Designing a minibinder for an IrrE N-terminal-like domain-containing protein

The target is an IrrE N-terminal-like domain-containing protein, shown here as a sequence that may be one domain of it: MNYESLLEEADSQGIIIKERPLLANDGRIRGTQILIRQDMPDCQKACVLAEELGHYHTTTGDILDQSEASNQKQERTARLWAYHKMITLERLVAAKEAGCRNRYEVAEHLNVTEEFLQEAIHCYQAKYGKGLQKDDYLILFEPFNIYKLV

The starting design is a 90-residue minibinder: MSNFTREELLEVLTAIFKAGGLSEKQIEMLKNLSKSQLQEVFDSITEKAVYMDDDFNDDDEEVKVLPSSDEIKEVVAIAEKFNAEIIKNQ

Modelled complex:
């Protein structure tokens, strides 16, 4: 998954993506239009676009509910959608199979920022705890590491 | 069967024990164990693992999640027994 693939997916859904010189935020969504700050690396644009797509896909329920708790839940839900979109357990295993040795190399392989990867790993830790086994791999979330069990 | 080397088992078990919140002293004793003893400790941990849904993969339903810290501490008794036997035979 990379920025170009996300753009293609958004286009297929009727979502209009425009790159603009935004000052306050890296991304913005209004209806079916998403604005992305133009002076970012593609991996950062991908992360921002995934988060805005998260808002598009997960904004449900009563839009008149403007409580702080409801807004925080919507933002967390959108971020979780973005993390699941960009960083699956299967893709983490694929990064290890490709020879990635650290968080920087994994993030580069996944076309995401290292910060985005770290945030996603924290979410995995919150859901699964200390770690899990997927197929022949052991994934530990703190410290983050992937071991082949063979 | 697992084809782990002793060094791989030691590395993985060290990481698991740290994640389980075990002391440095408990972790250090793993260095005294043979490959077969480390394998038995590892097998005991994986036997206690639980399954959860893999929400991030559309065709995988479950992943095998490491057991709780309390369950990892139960497995430490196995390693402590092996370590005591080694010390007794020195």
């Amino acid at each position: 998954m990379n920025y170009e693939s996300l753009l293609e997916e958004a286009d297929s859904q009727g979502i209009i993506i425009k790159e603009r010189p935004l000052l306050a935020n890296d991304g913005r969504i209004r209806g079916t239009q998403i604005l992305i700050r133009q002076d970012m690396p593609d991996c950062q644009k991908a992360c921002v676009l995934a988060e805005e797509l998260g808002h598009y896909h997960t904004t449900t329920g009563d839009i008149l509910d403007q409580s702080e708790a409801s807004n925080q839940k919507q933002e967390r839900t959108a971020r979780l959608w973005a993390y699941h979109k960009m960083i699956t357990l299967e893709r983490l295993v694929a990064a290890k199979e490709a020879g990635c040795r650290n968080r920087y190399e994994v993030a580069e392989h996944l076309n995401v920022t290292e910060e985005f990867l770290q945030e996603a790993i924290h979410c995995y830790q919150a859901k699964y705890g200390k770690g899990l086994q997927k197929d022949d791999y052991l994934i530990l979330f703190e410290p983050f590491n992937i071991y082949k069990l063979v | 069967m697992s084809n782990f080397t002793r060094e791989e088992l030691l590395e993985v078990l060290t990481a698991i024990f740290k994640a389980g919140g075990l002391s440095e002293k408990q972790i250090e004793m793993l260095k005294n164990l043979s490959k077969s003893q480390l394998q038995e400790v590892f097998d005991s941990i994986t036997e206690k693992a639980v399954y959860m849904d893999d929400d991030f993969n559309d065709d995988d339903e479950e992943v095998k999640v490491l057991p709780s810290s309390d369950e990892i501490k139960e497995v430490v008794a196995i390693a402590e027994k092996f370590n005591a036997e080694i010390i007794k035979n020195q």

Every structure and binding effect below is a computed prediction, and none has been measured.

What does A15W+D53I+V65N do to the starting design, our first reference? Binder A15, in the first helix, rests against target Y147. On the binder's strands, D53 grazes target K127 and Y128, and V65 packs against target Y128 and L132. The candidate underperforms in silico, with no reliable pose. A bulky tryptophan may crowd Y147, or a polar asparagine may suit a hydrophobic patch poorly, but the effects cannot be separated.

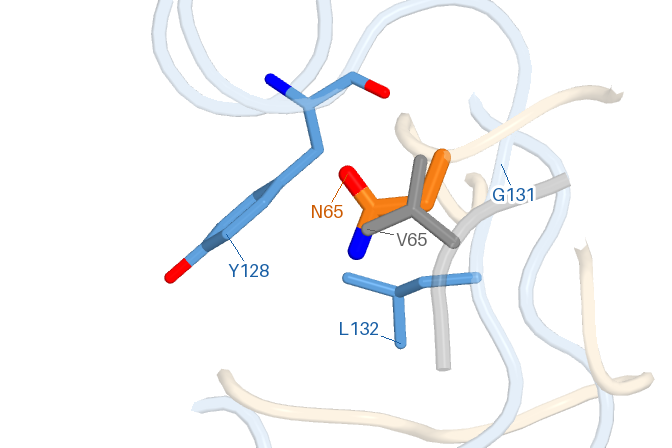
V65N laid onto the earlier design's pose near target Y128, G131 and L132, with the old side chain gray, the new one orange and target residues blue. The close-ups each come from a single predicted structure, whose polar contacts are dashed; a bond that most other predictions lack is treated as absent in the text.

How does F4M+L66K fare? Both are binder loop positions: F4 lies against target K148 and L149, while L66 touches target K130, G131 and L138 and shares a backbone hydrogen bond with G131. This pair underperforms in silico and cannot be placed with confidence. One possible cause is the positive charge introduced beside target K130.

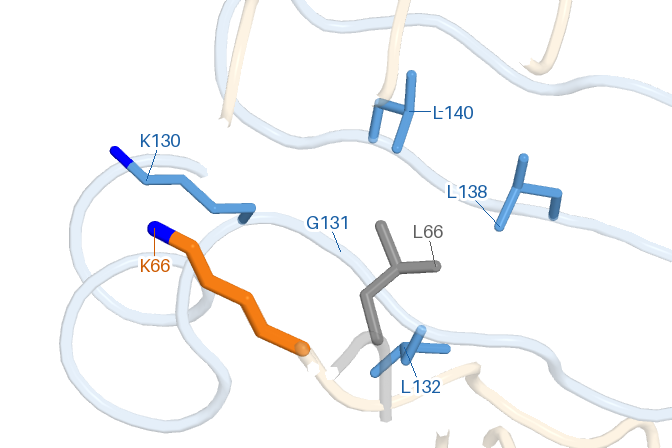
L66K laid onto the earlier design's pose, near target K130, G131 and L138.

What about two tryptophans, I16W+K64W? Binder I16, in the first helix, packs against target L138, and K64, in the second strand, bonds backbone to backbone with target Q133. In silico the candidate underperforms, and its placement is uncertain. Either large ring could be hard to accommodate.

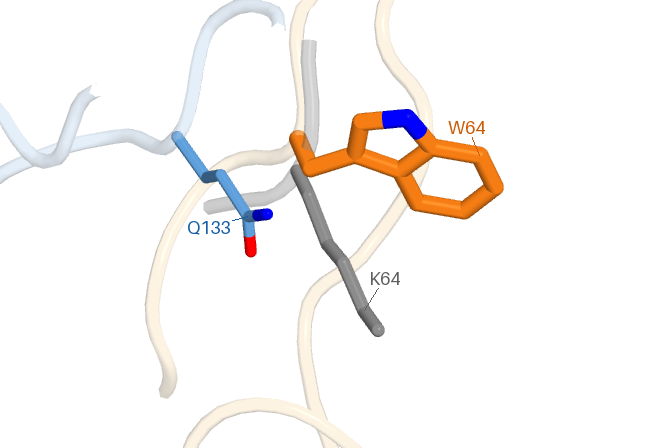
K64W beside target Q133.

What follows from D55P+N57R+V63M? In a binder loop, D55 forms a salt bridge with target K127 and N57 has no lasting contact; strand residue V63 sits against target Y128 and L132. The combination underperforms in silico, without a dependable pose. Proline cannot form the salt bridge and restricts the backbone, which may contribute.

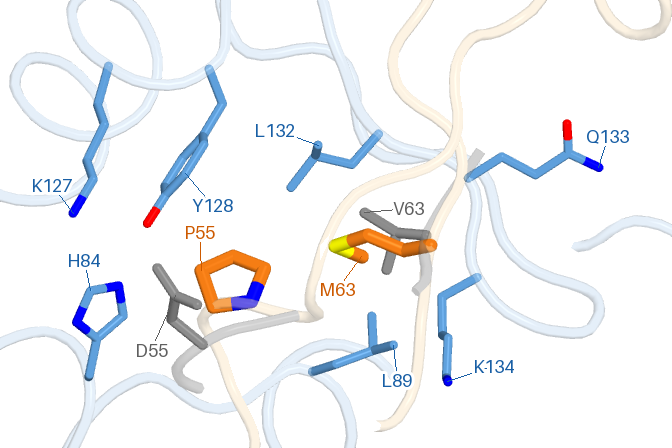
V63M and D55P with target residues including K127, Y128 and L132.

What does L66F do alone? The binder's leucine lies against target K130, G131 and L138, next to its own backbone bond with G131. The substitution underperforms in silico, leaving no trustworthy pose. Phenylalanine is also hydrophobic, so size or shape is the likely problem: a rigid ring may keep the backbones from meeting.

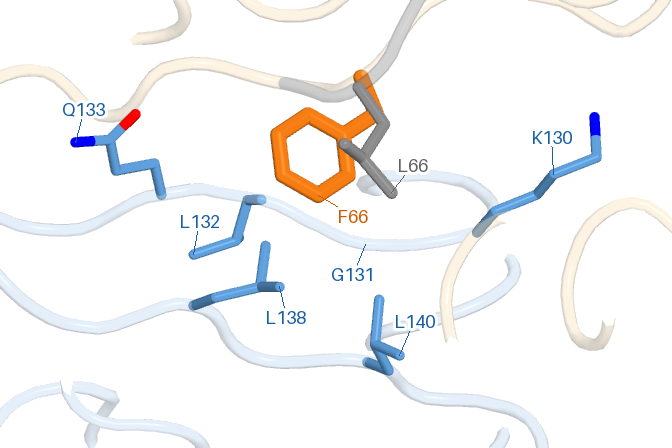
L66F near target K130, G131 and L138.

How does the same substitution behave within F42Y+V65I+L66F? Binder F42, in the third helix, touches target L149, while V65 and L66 cover the patch around target Y128, G131 and L132. The trio underperforms the reference in silico, again with no settled pose. Since L66F does this by itself, we learn little about its companions.

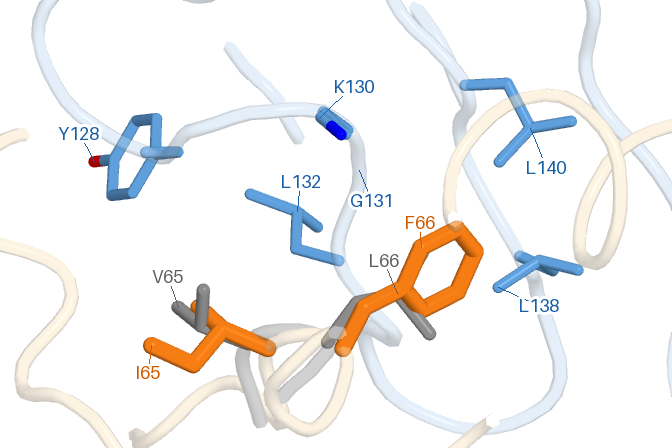
L66F and V65I with target residues including Y128, G131, L132 and L138.

What is the effect of K64Q? Binder K64 meets the target through its backbone bond with Q133. In silico, glutamine underperforms lysine, and no convincing pose emerges. The contacts do not explain this, as glutamine has the same backbone groups to offer.

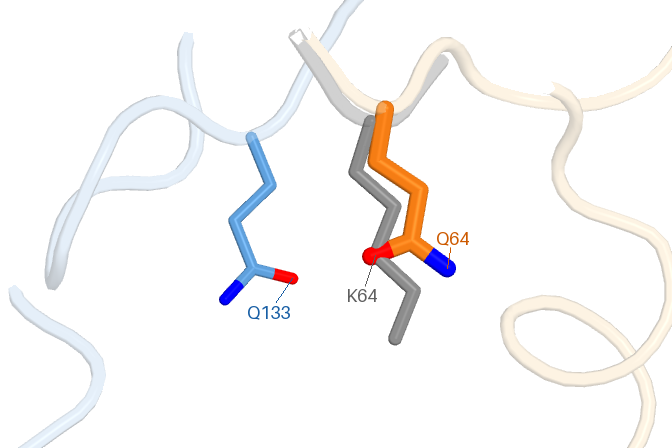
K64Q beside target Q133.

Where does V12R+F42Y+F56M lead? Binder V12, in the first helix, packs against target Y147, F42 against target L149, and loop residue F56 against target H84. The candidate underperforms in silico and has no reliable placement, so the starting design remains the reference. Adding charge or polarity at two hydrophobic contacts could be responsible, as could losing the ring beside H84.

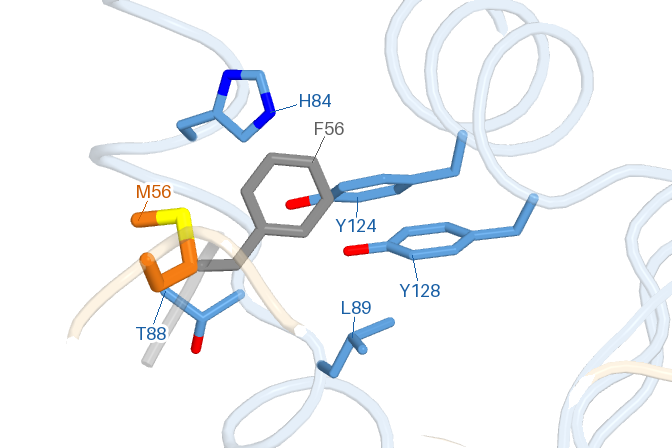
F56M with target residues including H84, Y124 and Y128.

What happens with F56Y+S69D? Binder F56 leans on target H84, and S69, in the fourth helix, makes no persistent contact. The pair outperforms the reference in silico and takes its place. Y56 keeps the H84 contact, and D69 forms a salt bridge with target K130, although binder D58 now lies near the similarly charged target E90. The new charge pair is a plausible reason, but tyrosine may share the credit.

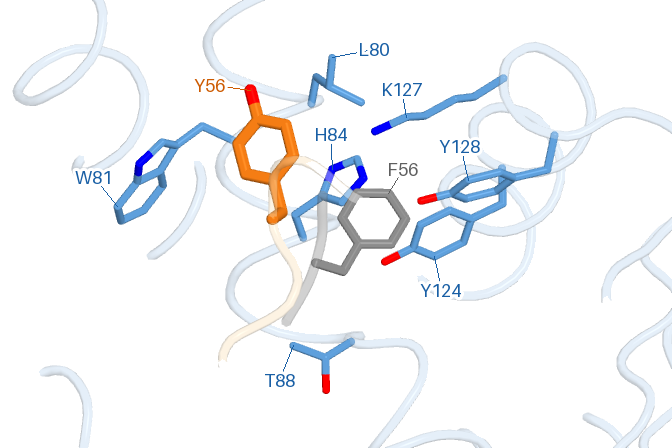
F56Y with target residues including H84, K127 and Y128.

How does the new reference respond to V12L+T46L+L66K? Binder V12 touches target Y147, T46 in the third helix brushes target Q133, and L66 sits against target G131 and L138. The candidate underperforms by a wide margin in silico, with no credible pose. L66K, now in two unplaced candidates, is a suspect, though it is never tested alone.

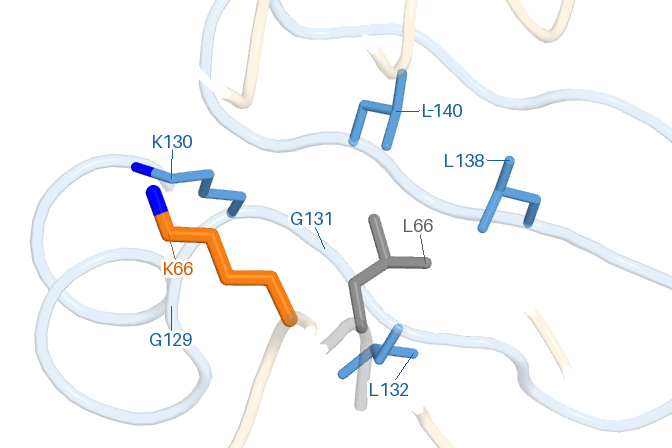
L66K laid onto the earlier design's pose, with target K130, G131, L138 and their neighbors.

What does F4K+V12I+G20A bring? Binder F4 lies on target K148 and L149, V12 on target Y147, and G20, in the first helix, only skims target K130. In silico this candidate outperforms the reference, and it is carried forward. K4 has no steady contact, I12 stays on Y147, and A20 still skims K130; binder D58 is no longer close to target E90. Isoleucine may fill its space better and alanine may steady the helix, but neither is isolated.

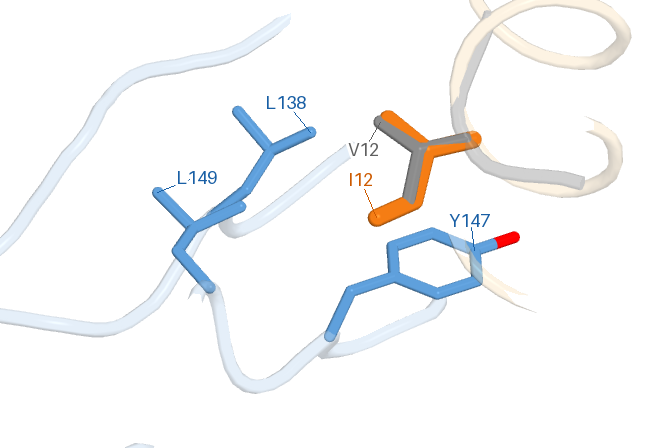
V12I near target L138, Y147 and L149.

And L13V+V50T? Neither binder L13, in the first helix, nor V50, in the first strand, is in regular contact with the target. The pair outperforms in silico and becomes the reference. The new residues make no steady contacts either, so the interface offers no explanation; an effect on the binder's own fold is possible.

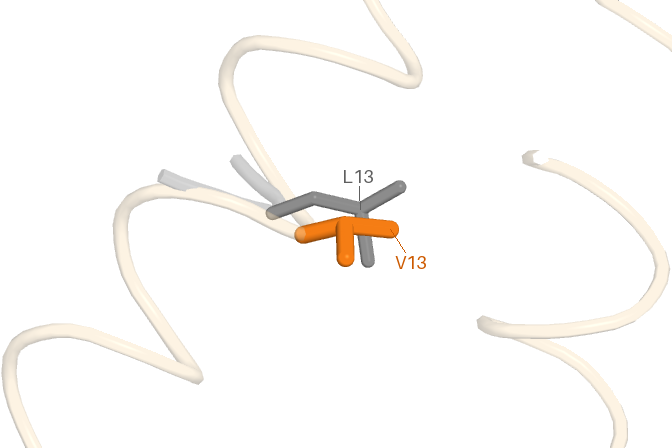
L13V, with no target residue close enough to be drawn.

What comes of L66G+D69Y? Binder L66 packs against target G131 and L138 and bonds to the G131 backbone, while D69 pairs with target K130. The result underperforms heavily in silico and lacks a dependable pose. Removing the leucine side chain, loosening the backbone and giving up a salt bridge could all contribute.

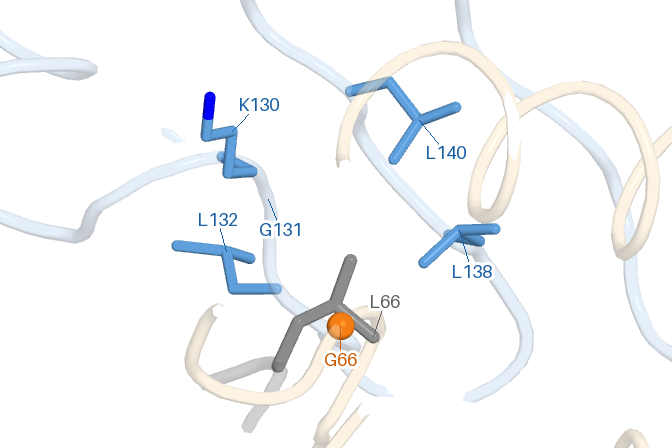
L66G laid onto the earlier design's pose, near target K130, G131 and L138.

What does A49M change? Binder A49 sits in a loop with no sustained target contact. Methionine outperforms alanine in silico, giving a new reference. M49 lightly touches target Q133 and L138. Meanwhile binder A19 gives up a backbone hydrogen bond to target K130 and packs on target L140, and binder L66 trades target L138 for K130. The gain belongs to this substitution, perhaps because its long, flexible side chain lets the interface settle differently.

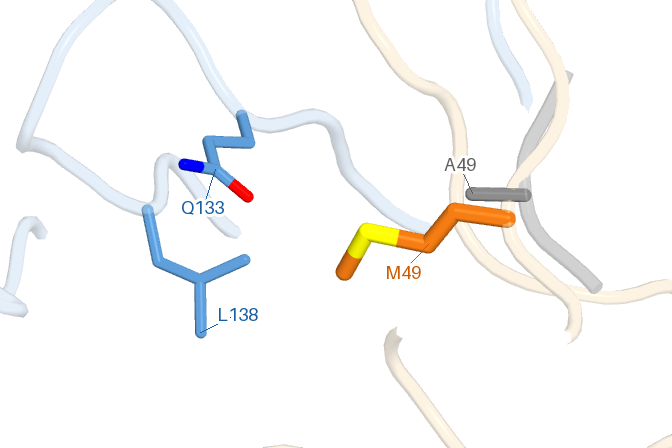
A49M near target Q133 and L138.

How does A19H+Y56F compare? Binder A19, in the first helix, rests on target L140, and Y56 touches target H84 and K127. The candidate underperforms in silico. H19 keeps L140 and reaches target E142 and P143, hydrogen bonding to their backbone, while F56 retains only H84. Binder L66 shifts from target K130 back to L138. The lost contacts with the two lysines may outweigh what histidine adds.

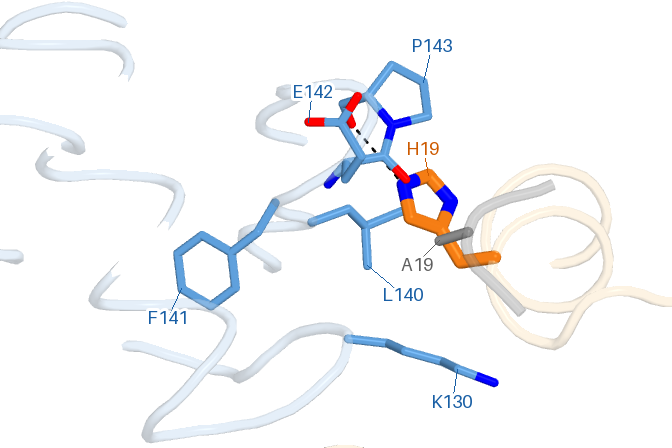
A19H near target L140, E142 and P143.

What about A15G+M29V+I72F? Binder A15 packs against target Y147; M29, in the second helix, and I72, in the fourth, have no stable target contact. Together the substitutions outperform the reference in silico, and all are kept. G15 only brushes target L140 and Y147, V29 still has no contact, and F72 lies against target K130. Binder I16 gains packing on target L140, and M49 and K64 on target Q133. The ring may cover the lysine's hydrocarbon stem while glycine lets the helix sit closer, though their shares are unknown.

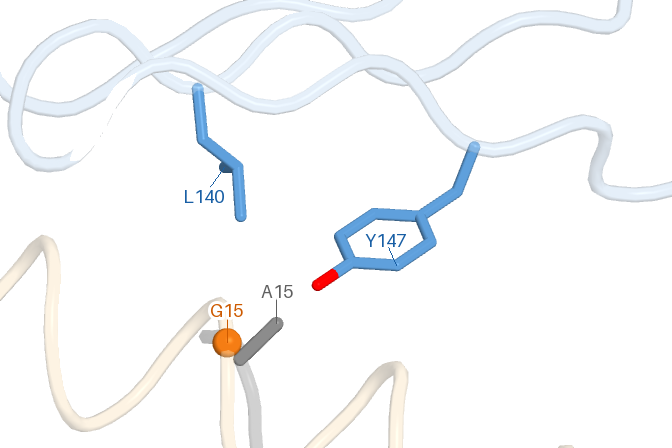
A15G near target L140 and Y147.

What is the result of D55T+L66A? Binder D55 holds the salt bridge with target K127, and L66 packs on target K130 and G131. In silico, the pair underperforms. T55 loses steady contact, while A66 keeps its packing and backbone bond with G131 but misses K130. Binder K64 stops packing on target Q133, and F72 leaves K130. The backbone bond evidently survives with alanine, so the lost charge pair and thinner packing are likelier causes.

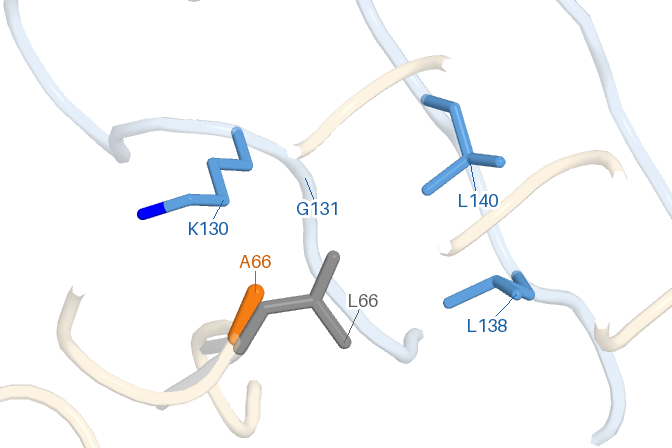
L66A near target K130, G131, L138 and L140.

How does A19E+D55E+P67R fare? Binder A19 touches target L140, D55 pairs with target K127, and loop residue P67 grazes target K130. This candidate underperforms by a large margin in silico. E19 leaves L140 for target K130, F141 and E142, with hydrogen bonds to target Q125 and the E142 backbone. Neither E55 nor R67 holds a contact. Binder M49, M52 and K4 gain contacts, but binder M1 and I12 lose target L149, and D54 loses its hydrogen bond to target Y128. These losses suggest a shifted fit, in which keeping the negative charge at position 55 does not preserve the salt bridge.

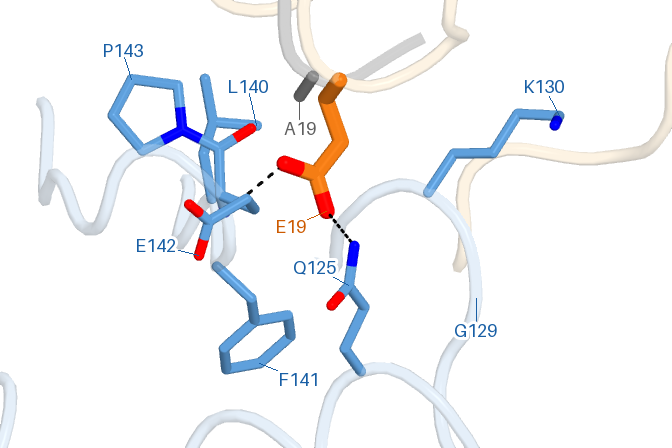
A19E with target residues including Q125, K130, F141 and E142.

The best design overall is the reference established by A15G+M29V+I72F. It far outperforms the starting design in silico, has a confidently predicted interface, and carries F4K+V12I+L13V+A15G+G20A+M29V+A49M+V50T+F56Y+S69D+I72F.

Its sequence is: MSNKTREELLEIVTGIFKAAGLSEKQIEVLKNLSKSQLQEVFDSITEKMTYMDDDYNDDDEEVKVLPSDDEFKEVVAIAEKFNAEIIKNQ

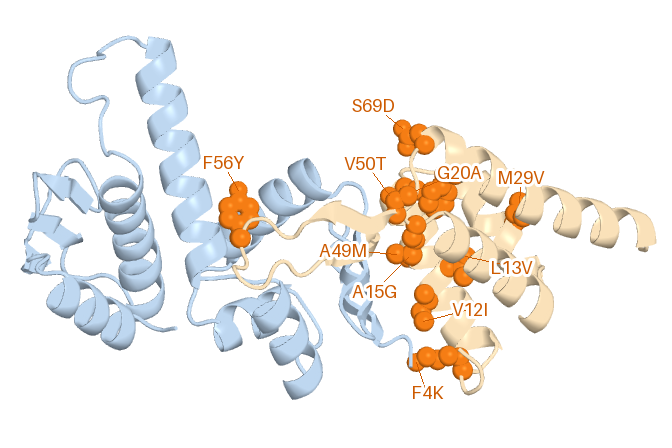
The whole final complex, with the target pale blue, the binder pale orange and the side chains that differ from the start as orange spheres.

So what does this target want from a binder? The predictions favor backbone pairing of binder positions 64 and 66 with target Q133 and G131, with lysine at 64 and leucine at 66. Beside them, valines at binder 63 and 65 and methionine at 52 cover target Y128, with V63 also reaching L132, and methionine at 49 rests on target Q133. A second, largely hydrophobic patch, target L138, L140, Y147 and L149, takes binder I12, I16 and F42, with small residues at 15 and 19.

Around these patches, the modelled interface favors aspartates at binder 55 and 69 facing target K127 and K130, and aromatic rings at 56, against target H84 and K127, and at 72, against K130. Binder D54 hydrogen bonds to target Y128, and E61 pairs with target K134 despite lying near E90.

The clearest things to avoid, in these predictions, are phenylalanine at binder 66 and glutamine at 64, each unfavorable alone. Other replacements of L66, any replacement of D55 tried here, and larger polar residues at 19 appear only in combinations, all of which underperform in silico. Extra hydrogen bonds from position 19 do not bring better predicted binding in either candidate that makes them, so the predictions favor preserving the existing packing and salt bridges when adding a contact.